Designing a two-helix binder for ribosome-binding factor A

The target is ribosome-binding factor A from a Bdellovibrionales bacterium, a member of a family that helps the small ribosomal subunit mature.

Target sequence: MAGPNRRILRVEKELRQLIAGYLTTGLKEPLMGLASVTRVQVSPDLRHGKVFVSIIGDQANRDDDWSLLEEQLPEIQRHVGRQLKMKYTPKVQLILDTSAEYADKIERMLAEVQKTGRSLAVEEDGDED

The site includes the target's stretch from Thr24 to Ser36, the strand and loop carrying Ile56 to Asp58, and a helix presenting Tyr102, Ile106, Met109, Leu110 and Val113. The binder is a 63-residue miniprotein with two helices.

Starting binder sequence: QDNKELMSFANKLKIQLKRRIRYIEAKAHHHHHHHRRTIIAIYKLKKFLKDVKIILIELKEQQ

Here is the predicted structure of the unmutated complex.
Amino acid sequence: MAGPNRRILRVEKELRQLIAGYLTTGLKEPLMGLASVTRVQVSPDLRHGKVFVSIIGDQANRDDDWSLLEEQLPEIQRHVGRQLKMKYTPKVQLILDTSAEYADKIERMLAEVQKTGRSLAVEEDGDED
Amino acid sequence: QDNKELMSFANKLKIQLKRRIRYIEAKAHHHHHHHRRTIIAIYKLKKFLKDVKIILIELKEQQ
């Protein structure tokens, strides 16, 4: 009864983790902003996965960043296929997410920080991971 | 509360930024080509990281 929905959710979670990892260390061309996975939607037949991505921190270069990310979709798809142990690997579609609530809030806070020119935050380097 | 979720999101951004910057800097030592885009990206991401740290401090003070 709940089994098919649990499998969809599990695949969404795994796909989210795989693609988030690729955005951190696998990109071949650097982006000017930071690409983050905001949500993943896998079709009921598990054959398609929509991956919503926001690009935060450099709105002026967002379209160029998106184009670079889209050029890497074949590599992302191959990465998913190698890591996700399934009979049929979901076909990934990247969707630019321009309305993610927390991303929008962070962008507004960034604008306020940049407007005030505040760098009074001390030279405290080194936050531990 | 919405503030706690925003802090969690900002912390994830901080971690992602640190890892991304470290990766790009490591790759930049491999001098195949001019690295103008890479240099600019590192600068912008480091500025972004600094601003996210400020945001996290401000969010903590609102608690």
């Amino acid at each position: 009864m709940a089994g098919p929905n649990r499998r969809i959710l599990r695949v969404e979670k795994e796909l989210r983790q795989l693609i988030a990892g690729y955005l951190t260390t696998g990109l071949k061309e650097p982006l000017m902003g930071l690409a983050s996975v905001t949500r993943v939607q896998v079709s009921p037949d598990l054959r398609h996965g929509k991956v919503f991505v926001s690009i935060i921190g450099d709105q002026a270069n967002r379209d160029d960043d998106w184009s670079l990310l889209e050029e890497q979709l074949p590599e992302i798809q191959r990465h998913v296929g190698r890591q996700l142990k399934m009979k049929y690997t979901p076909k990934v579609q990247l969707i630019l997410d321009t309305s993610a609530e927390y991303a929008d809030k962070i962008e507004r806070m960034l604008a306020e920080v940049q407007k005030t020119g505040r760098s009074l935050a001390v030279e405290e380097d080194g936050d531990e991971d | 509360q919405d503030n706690k979720e925003l802090m969690s999101f900002a912390n994830k951004l901080k971690i992602q930024l640190k890892r991304r910057i470290r990766y790009i800097e490591a790759k930049a030592h491999h001098h195949h080509h001019h690295h103008r885009r890479t240099i600019i990206a590192i600068y912008k991401l480091k500025k972004f990281l600094k601003d996210v740290k400020i945001i996290l401090i401000e969010l903590k003070e609102q608690q």

All structures and binding effects here come from computation rather than measurement. Each trial changes the best design so far, initially the starting binder.

1. The first trial makes Asp2Lys + Phe9Glu + Arg22Asn + Ile55Phe. Asp2 and Arg22 form salt bridges with target Lys105 and Asp129, Phe9 lies against target Ile56, Tyr102, Ala103 and Ile106, and Ile55 meets target Met109 and Leu110. The variant is predicted to be a worse binder than the starting design. Both bridges disappear, Glu9 only grazes the target, and Phe55 trades target Leu110 for Val113. Replacing a well-packed ring with a charge is a plausible cost.

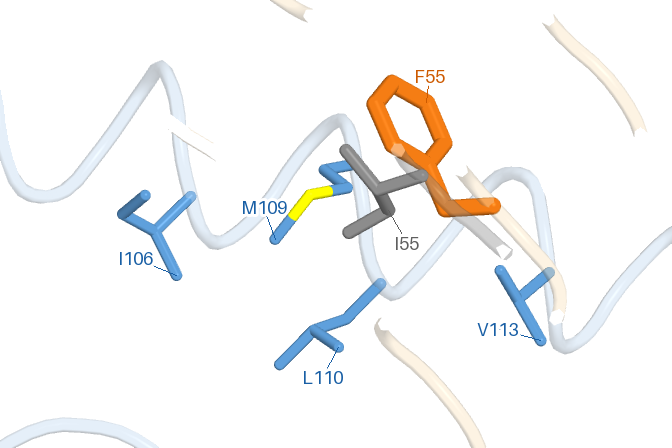
Ile55Phe near target Ile106, Met109, Leu110 and Val113, with the old side chain gray, the new one orange and target residues blue. Each close-up shows one of several predicted models, with close polar atoms joined by dashes; only those that persist from model to model count as bonds in the text.

2. Next comes Arg20Lys + Ala41Gly + Lys44Glu + Ile54Leu. Arg20 touches target Leu27, Ala41 target Pro30 and Met32, and Ile54 target Val113 and Arg118, while Lys44 pairs with target Asp58. This binder falls far short of the best design so far in predicted binding. No reliable complex emerges. Glu44 would face a like charge, and glycine tends to destabilize helices, so either could contribute.

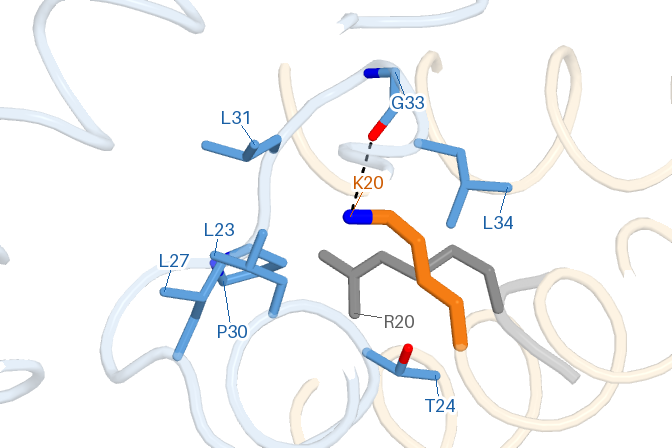
Arg20Lys near target Thr24, Leu27 and Leu34.

3. The binder is altered by Arg20Leu + Ile24Val. Arg20 rests on target Leu27, and Ile24 just brushes target Pro30. Its modelled grip is greatly loosened, and its placement becomes uncertain. Leucine lacks arginine's reach and polar tip, which may matter here, though the smaller Val24 could share responsibility.

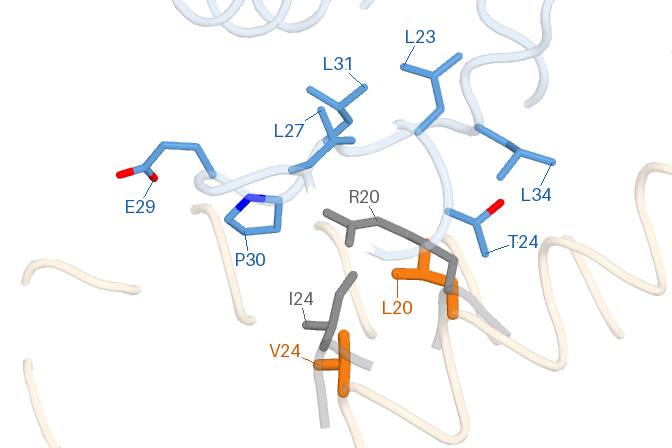
Arg20Leu + Ile24Val, overlaid on the earlier pose, near target Leu27 and Pro30.

4. In Tyr23His + Ala41Trp, the original tyrosine lies against target Thr25 and hydrogen-bonds to its backbone, while the alanine sits against target Pro30 and Met32. Judged against the best design so far, the pair confers greatly diminished predicted binding. His23 keeps the tyrosine's contacts. Trp41 meets target Pro30 and Leu31, but binder Arg37 loses its hold on target Pro30 and Met32, suggesting that the large ring crowds this loop.

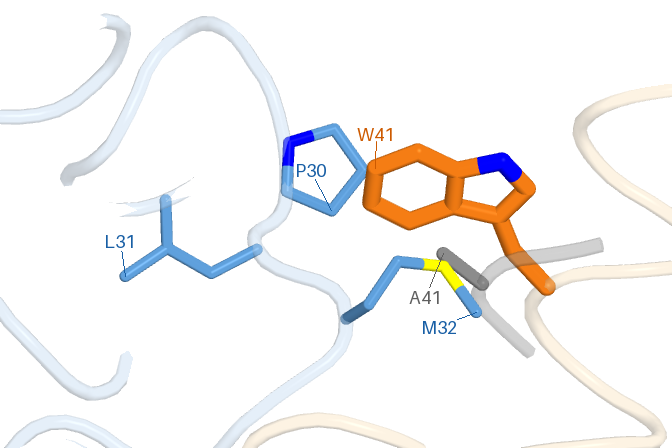
Ala41Trp beside target Pro30, Leu31 and Met32.

5. This trial combines Leu17Thr + Lys44Asn + Phe48Ala + Asp51Leu. Leu17 touches target Leu34, and Lys44 pairs with target Asp58. Phe48 spans target Leu34, Ile56, Gly57 and Leu110, while Asp51 hydrogen-bonds to target Gln114. As a result of these changes, predicted affinity decreases sharply. The binder finds no dependable position, probably because hydrophobic bulk and polar partners are removed together.

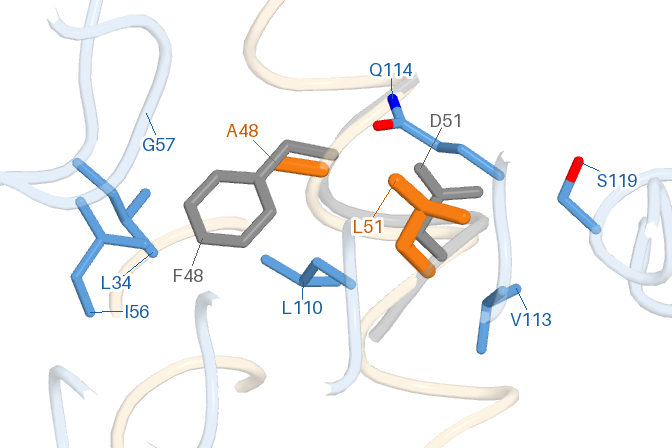
Asp51Leu + Phe48Ala near target Leu34, Ile56, Leu110 and Gln114.

6. Now consider Glu5Lys + Phe9Ile + Lys44Glu + Ile54Asp. Glu5 hydrogen-bonds to target Tyr102, which Phe9 also touches. Lys44 pairs with target Asp58, and Ile54 contacts target Val113 and Arg118. The variant is expected to bind far worse than the best design so far. With no trustworthy complex to inspect, we can only suspect the charge reversals and the loss of nonpolar surface.

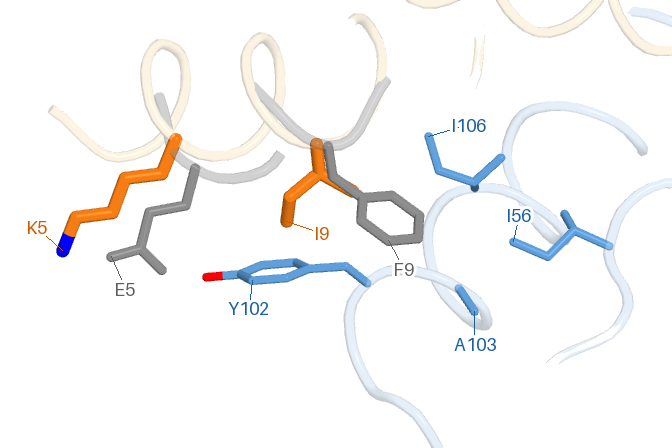
Phe9Ile + Glu5Lys, overlaid on the earlier pose, near target Ile56, Tyr102 and Ile106.

7. The changes are Arg20His + Arg37Asp + Leu45Phe + Phe48Tyr. Arg20 touches target Leu27, Arg37 pairs with target Asp65, Leu45 covers target Gly33, and Phe48 reaches target Leu34, Ile56, Gly57 and Leu110. This binder greatly underperforms the best design so far in modelled binding. His20 gains a hydrogen bond to the backbone of target Thr24, and Phe45 adds target Leu34. However, Asp37 makes no lasting contact and Tyr48 retains only target Gly57, losses that apparently outweigh the gains.

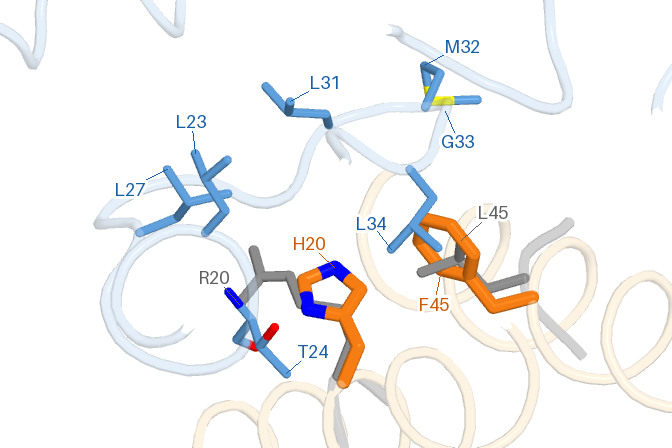
Arg20His + Leu45Phe near target Thr24, Leu27, Gly33 and Leu34.

8. The binder receives Leu13Asp + Gln16Asn + Tyr23Phe + Leu59Lys. Leu13 contacts target Ile56 and Ile106, and Leu59 target Met109. Gln16 and Tyr23 hydrogen-bond to target Ser36 and Thr25, respectively. The predicted grip is much weakened, leaving no convincing bound arrangement. Burying a charge is costly, so Asp13 between the target's isoleucines is a likely contributor.

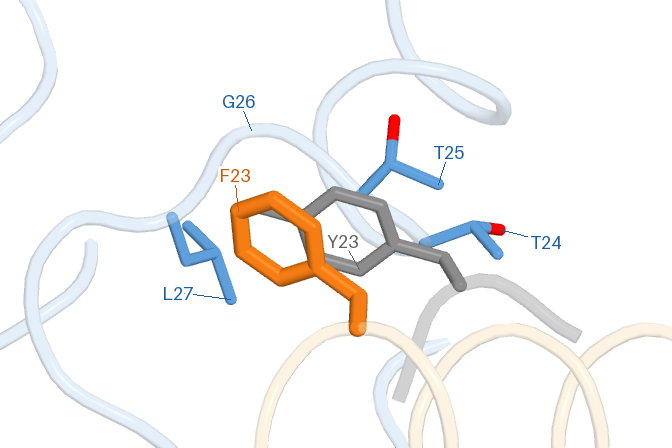
Tyr23Phe beside target Thr24, Thr25 and Leu27.

9. Next is Lys14Arg + Arg37Lys + Lys44Arg + Leu59Met. Lys14 has no stable partner, Arg37 and Lys44 pair with target Asp65 and Asp58, and Leu59 touches target Met109. Against the best design so far, the set confers diminished computed binding. Arg14 pairs with target Asp129 and Met59 keeps its neighbor, but both original salt bridges vanish. Side-chain length and shape seem to matter even when charge is conserved.

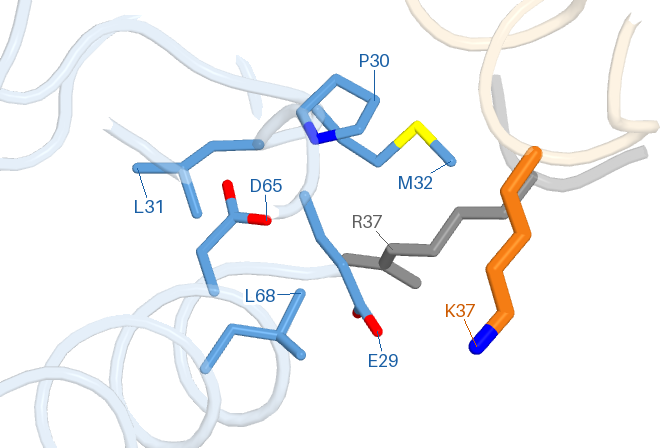
Arg37Lys near target Pro30, Met32 and Asp65.

10. This trial makes Leu13Ile + Tyr23Trp. Leu13 lies against target Ile56 and Ile106, while Tyr23 contacts target Thr25 and bonds to its backbone. Predicted affinity increases, and both changes are carried forward. Ile13 now meets target Leu34 and Ile56. Trp23 stays against target Thr25 without the hydrogen bond, and binder Arg20 gains one to the backbone of target Thr24. A better nonpolar fit may be responsible, but neither change is tested alone.

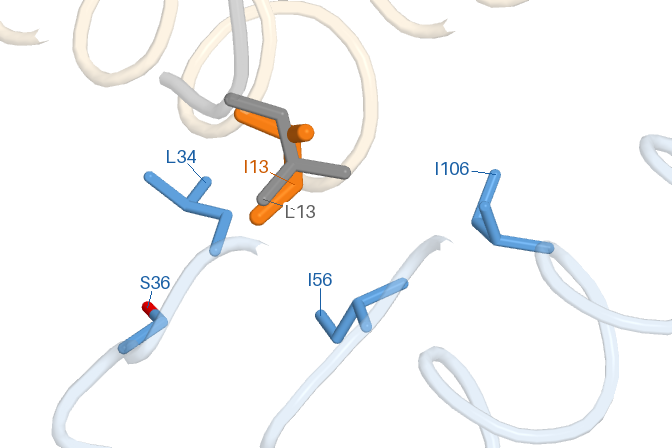
Leu13Ile among target Leu34, Ile56 and Ile106.

11. We then apply Leu6Thr + Asp51Ile. Leu6 nestles against target Tyr102, Lys105 and Ile106, and Asp51 against target Leu110 and Val113. The variant is predicted to be a far worse binder than the best design so far. Thr6 shifts to target Met109, and Ile51 only skims target Leu110. Binder Asp2 and Glu5 lose target Lys105 and Tyr102, respectively, suggesting that the start of the first helix slips.

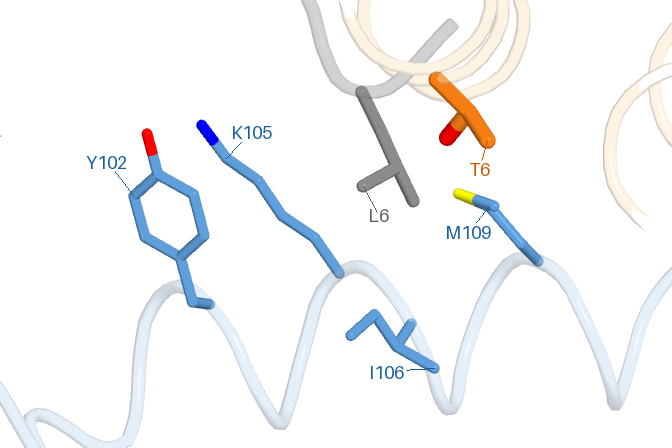
Leu6Thr near target Tyr102, Lys105, Ile106 and Met109.

12. The pair here is Arg19Lys + Phe48Trp. Arg19 now only grazes target Thr24, whereas Phe48 contacts target Leu34, Ile56, Gly57 and Leu110. This binder lags far behind the best design so far in expected binding, and its position cannot be established. Since residue 19 is peripheral, the likelier cause is a tryptophan that fits poorly in the phenylalanine's space.

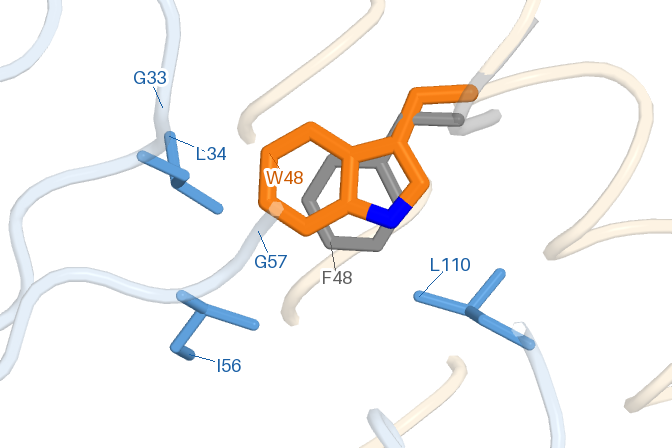
Phe48Trp among target Leu34, Ile56, Gly57 and Leu110.

13. The binder is altered by Lys12Gln + Ile40Met + Leu45His + Phe48Tyr. Lys12 has no regular partner, Ile40 touches target Met32, Leu45 covers target Gly33, and Phe48 occupies its hydrophobic patch. The computed grip loosens greatly. Gln12 stays free and Met40 keeps its contact. His45 and Tyr48 hydrogen-bond to the backbone of target Gly33 and Asp58, respectively, but Tyr48 again leaves target Leu34, Ile56 and Leu110. The new bonds apparently cannot repay that lost packing.

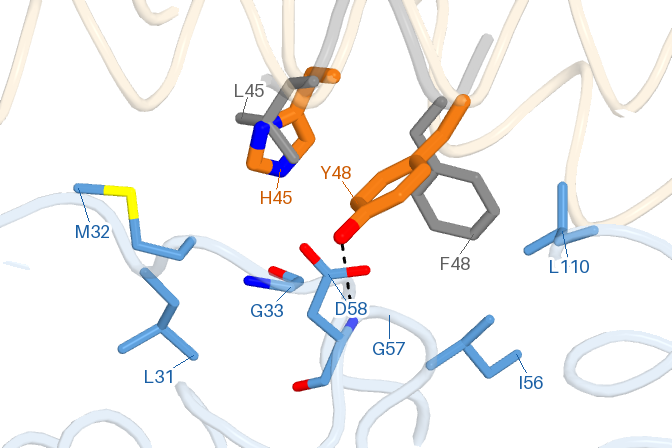
Phe48Tyr + Leu45His near target Gly33, Ile56, Gly57 and Asp58.

14. Consider Asp2Glu + Arg19Asp + Lys50Arg + Val52Leu. Asp2 bonds to target Tyr102 and Lys105, Lys50 has no steady partner, and Arg19 and Val52 lightly touch target Thr24 and Leu110, respectively. Judged against the best design so far, the set confers improved predicted binding and is carried forward. Glu2 keeps the salt bridge but loses the bond to target Tyr102, while Asp19 and Arg50 remain peripheral. Leu52 reaches target Ile106, and binder Arg20 adds target Leu34. This extra packing may explain the gain, though no change is isolated.

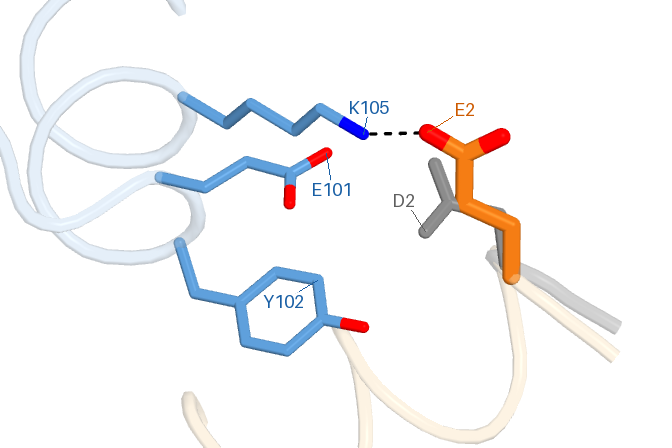
Asp2Glu near target Glu101, Tyr102 and Lys105.

15. Next comes Leu17Thr + Thr38Tyr. Leu17 rests on target Leu34, and Thr38 is marginally in contact with target Pro30. As a result of the pair, predicted affinity decreases. Tyr38 settles against target Pro30, but Thr17 hardly reaches target Leu34, and binder Leu52 loses target Ile106. Added contact at the edge seems not to compensate for thinner packing in the middle.

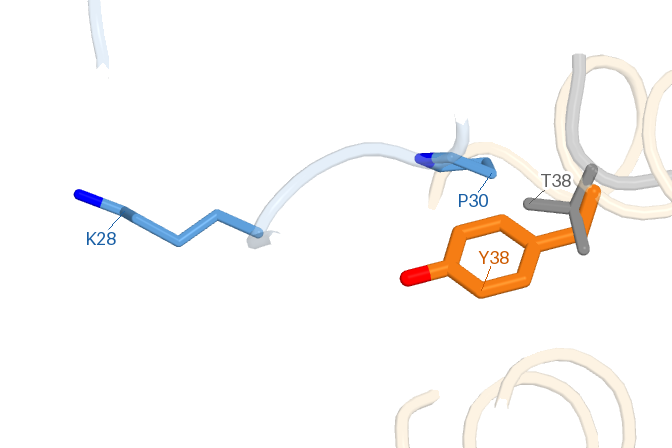
Thr38Tyr beside target Lys28 and Pro30.

16. This trial combines Arg22Trp + Trp23Leu + Ile55Asn + Leu59Phe. Arg22 now lacks a stable partner, Trp23 lies on target Thr25, Ile55 meets target Met109 and Leu110, and Leu59 also touches target Met109. The variant is predicted to bind far worse than the best design so far, with no credible complex. Polar Asn55 on a hydrophobic face and the loss of the Trp23 ring are both plausible causes.

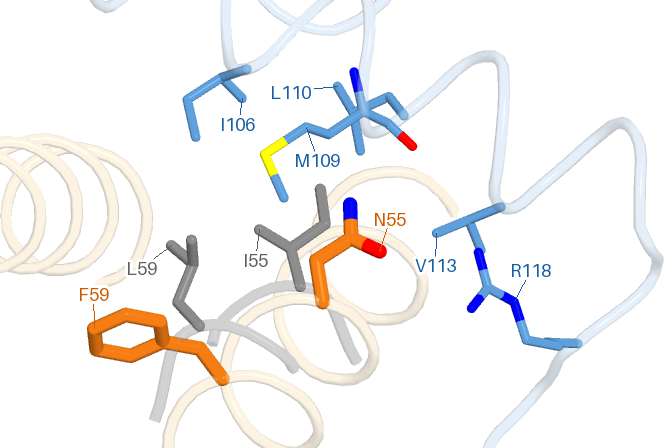
Ile55Asn + Leu59Phe, overlaid on the earlier pose, near target Met109, Leu110 and Val113.

The overall best is the design from trial 14, carrying Asp2Glu + Leu13Ile + Arg19Asp + Tyr23Trp + Lys50Arg + Val52Leu. It is predicted to bind far better than the starting design, and its interface is modelled with confidence.

Final binder sequence: QENKELMSFANKIKIQLKDRIRWIEAKAHHHHHHHRRTIIAIYKLKKFLRDLKIILIELKEQQ

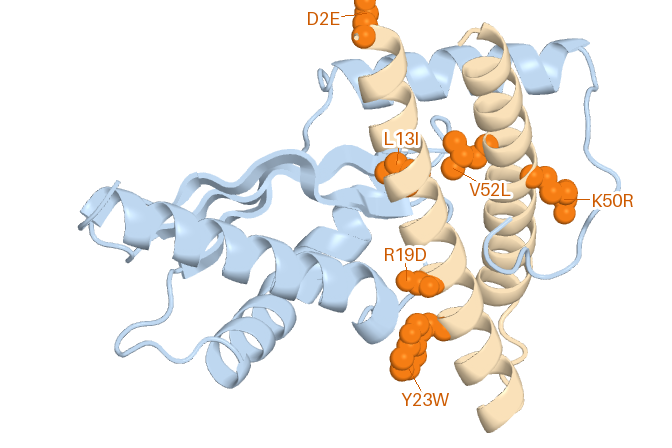
The whole final complex, with the target pale blue, the binder pale orange and side chains that differ from the start as orange spheres.

What does this target want? Because changes always came in groups, preferences at single positions remain inferences. The predictions favor a continuous hydrophobic face: binder Leu6, Phe9, Ile13, Leu17, Phe48 and Leu52 over target Leu34, Ile56, Tyr102, Ile106 and Leu110, extended by binder Ile54, Ile55 and Leu59 around target Met109 and Val113. At position 48 they favor phenylalanine, since variants carrying alanine, tyrosine or tryptophan all fare much worse.

Near the target's Thr24 to Gly33 stretch, the predictions favor a binder with arginine at 20, a broad ring such as tryptophan at 23, and alanine at 41. Around the rim, they favor binder Glu2, Arg37 and Lys44 paired with target Lys105, Asp65 and Asp58, and binder Glu5, Gln16 and Asp51 hydrogen-bonded to target Tyr102, Ser36 and Gln114. They disfavor charged or small polar residues on the hydrophobic face, bulk at position 41, and reversing or even reshaping the binder's basic side chains at 37 and 44.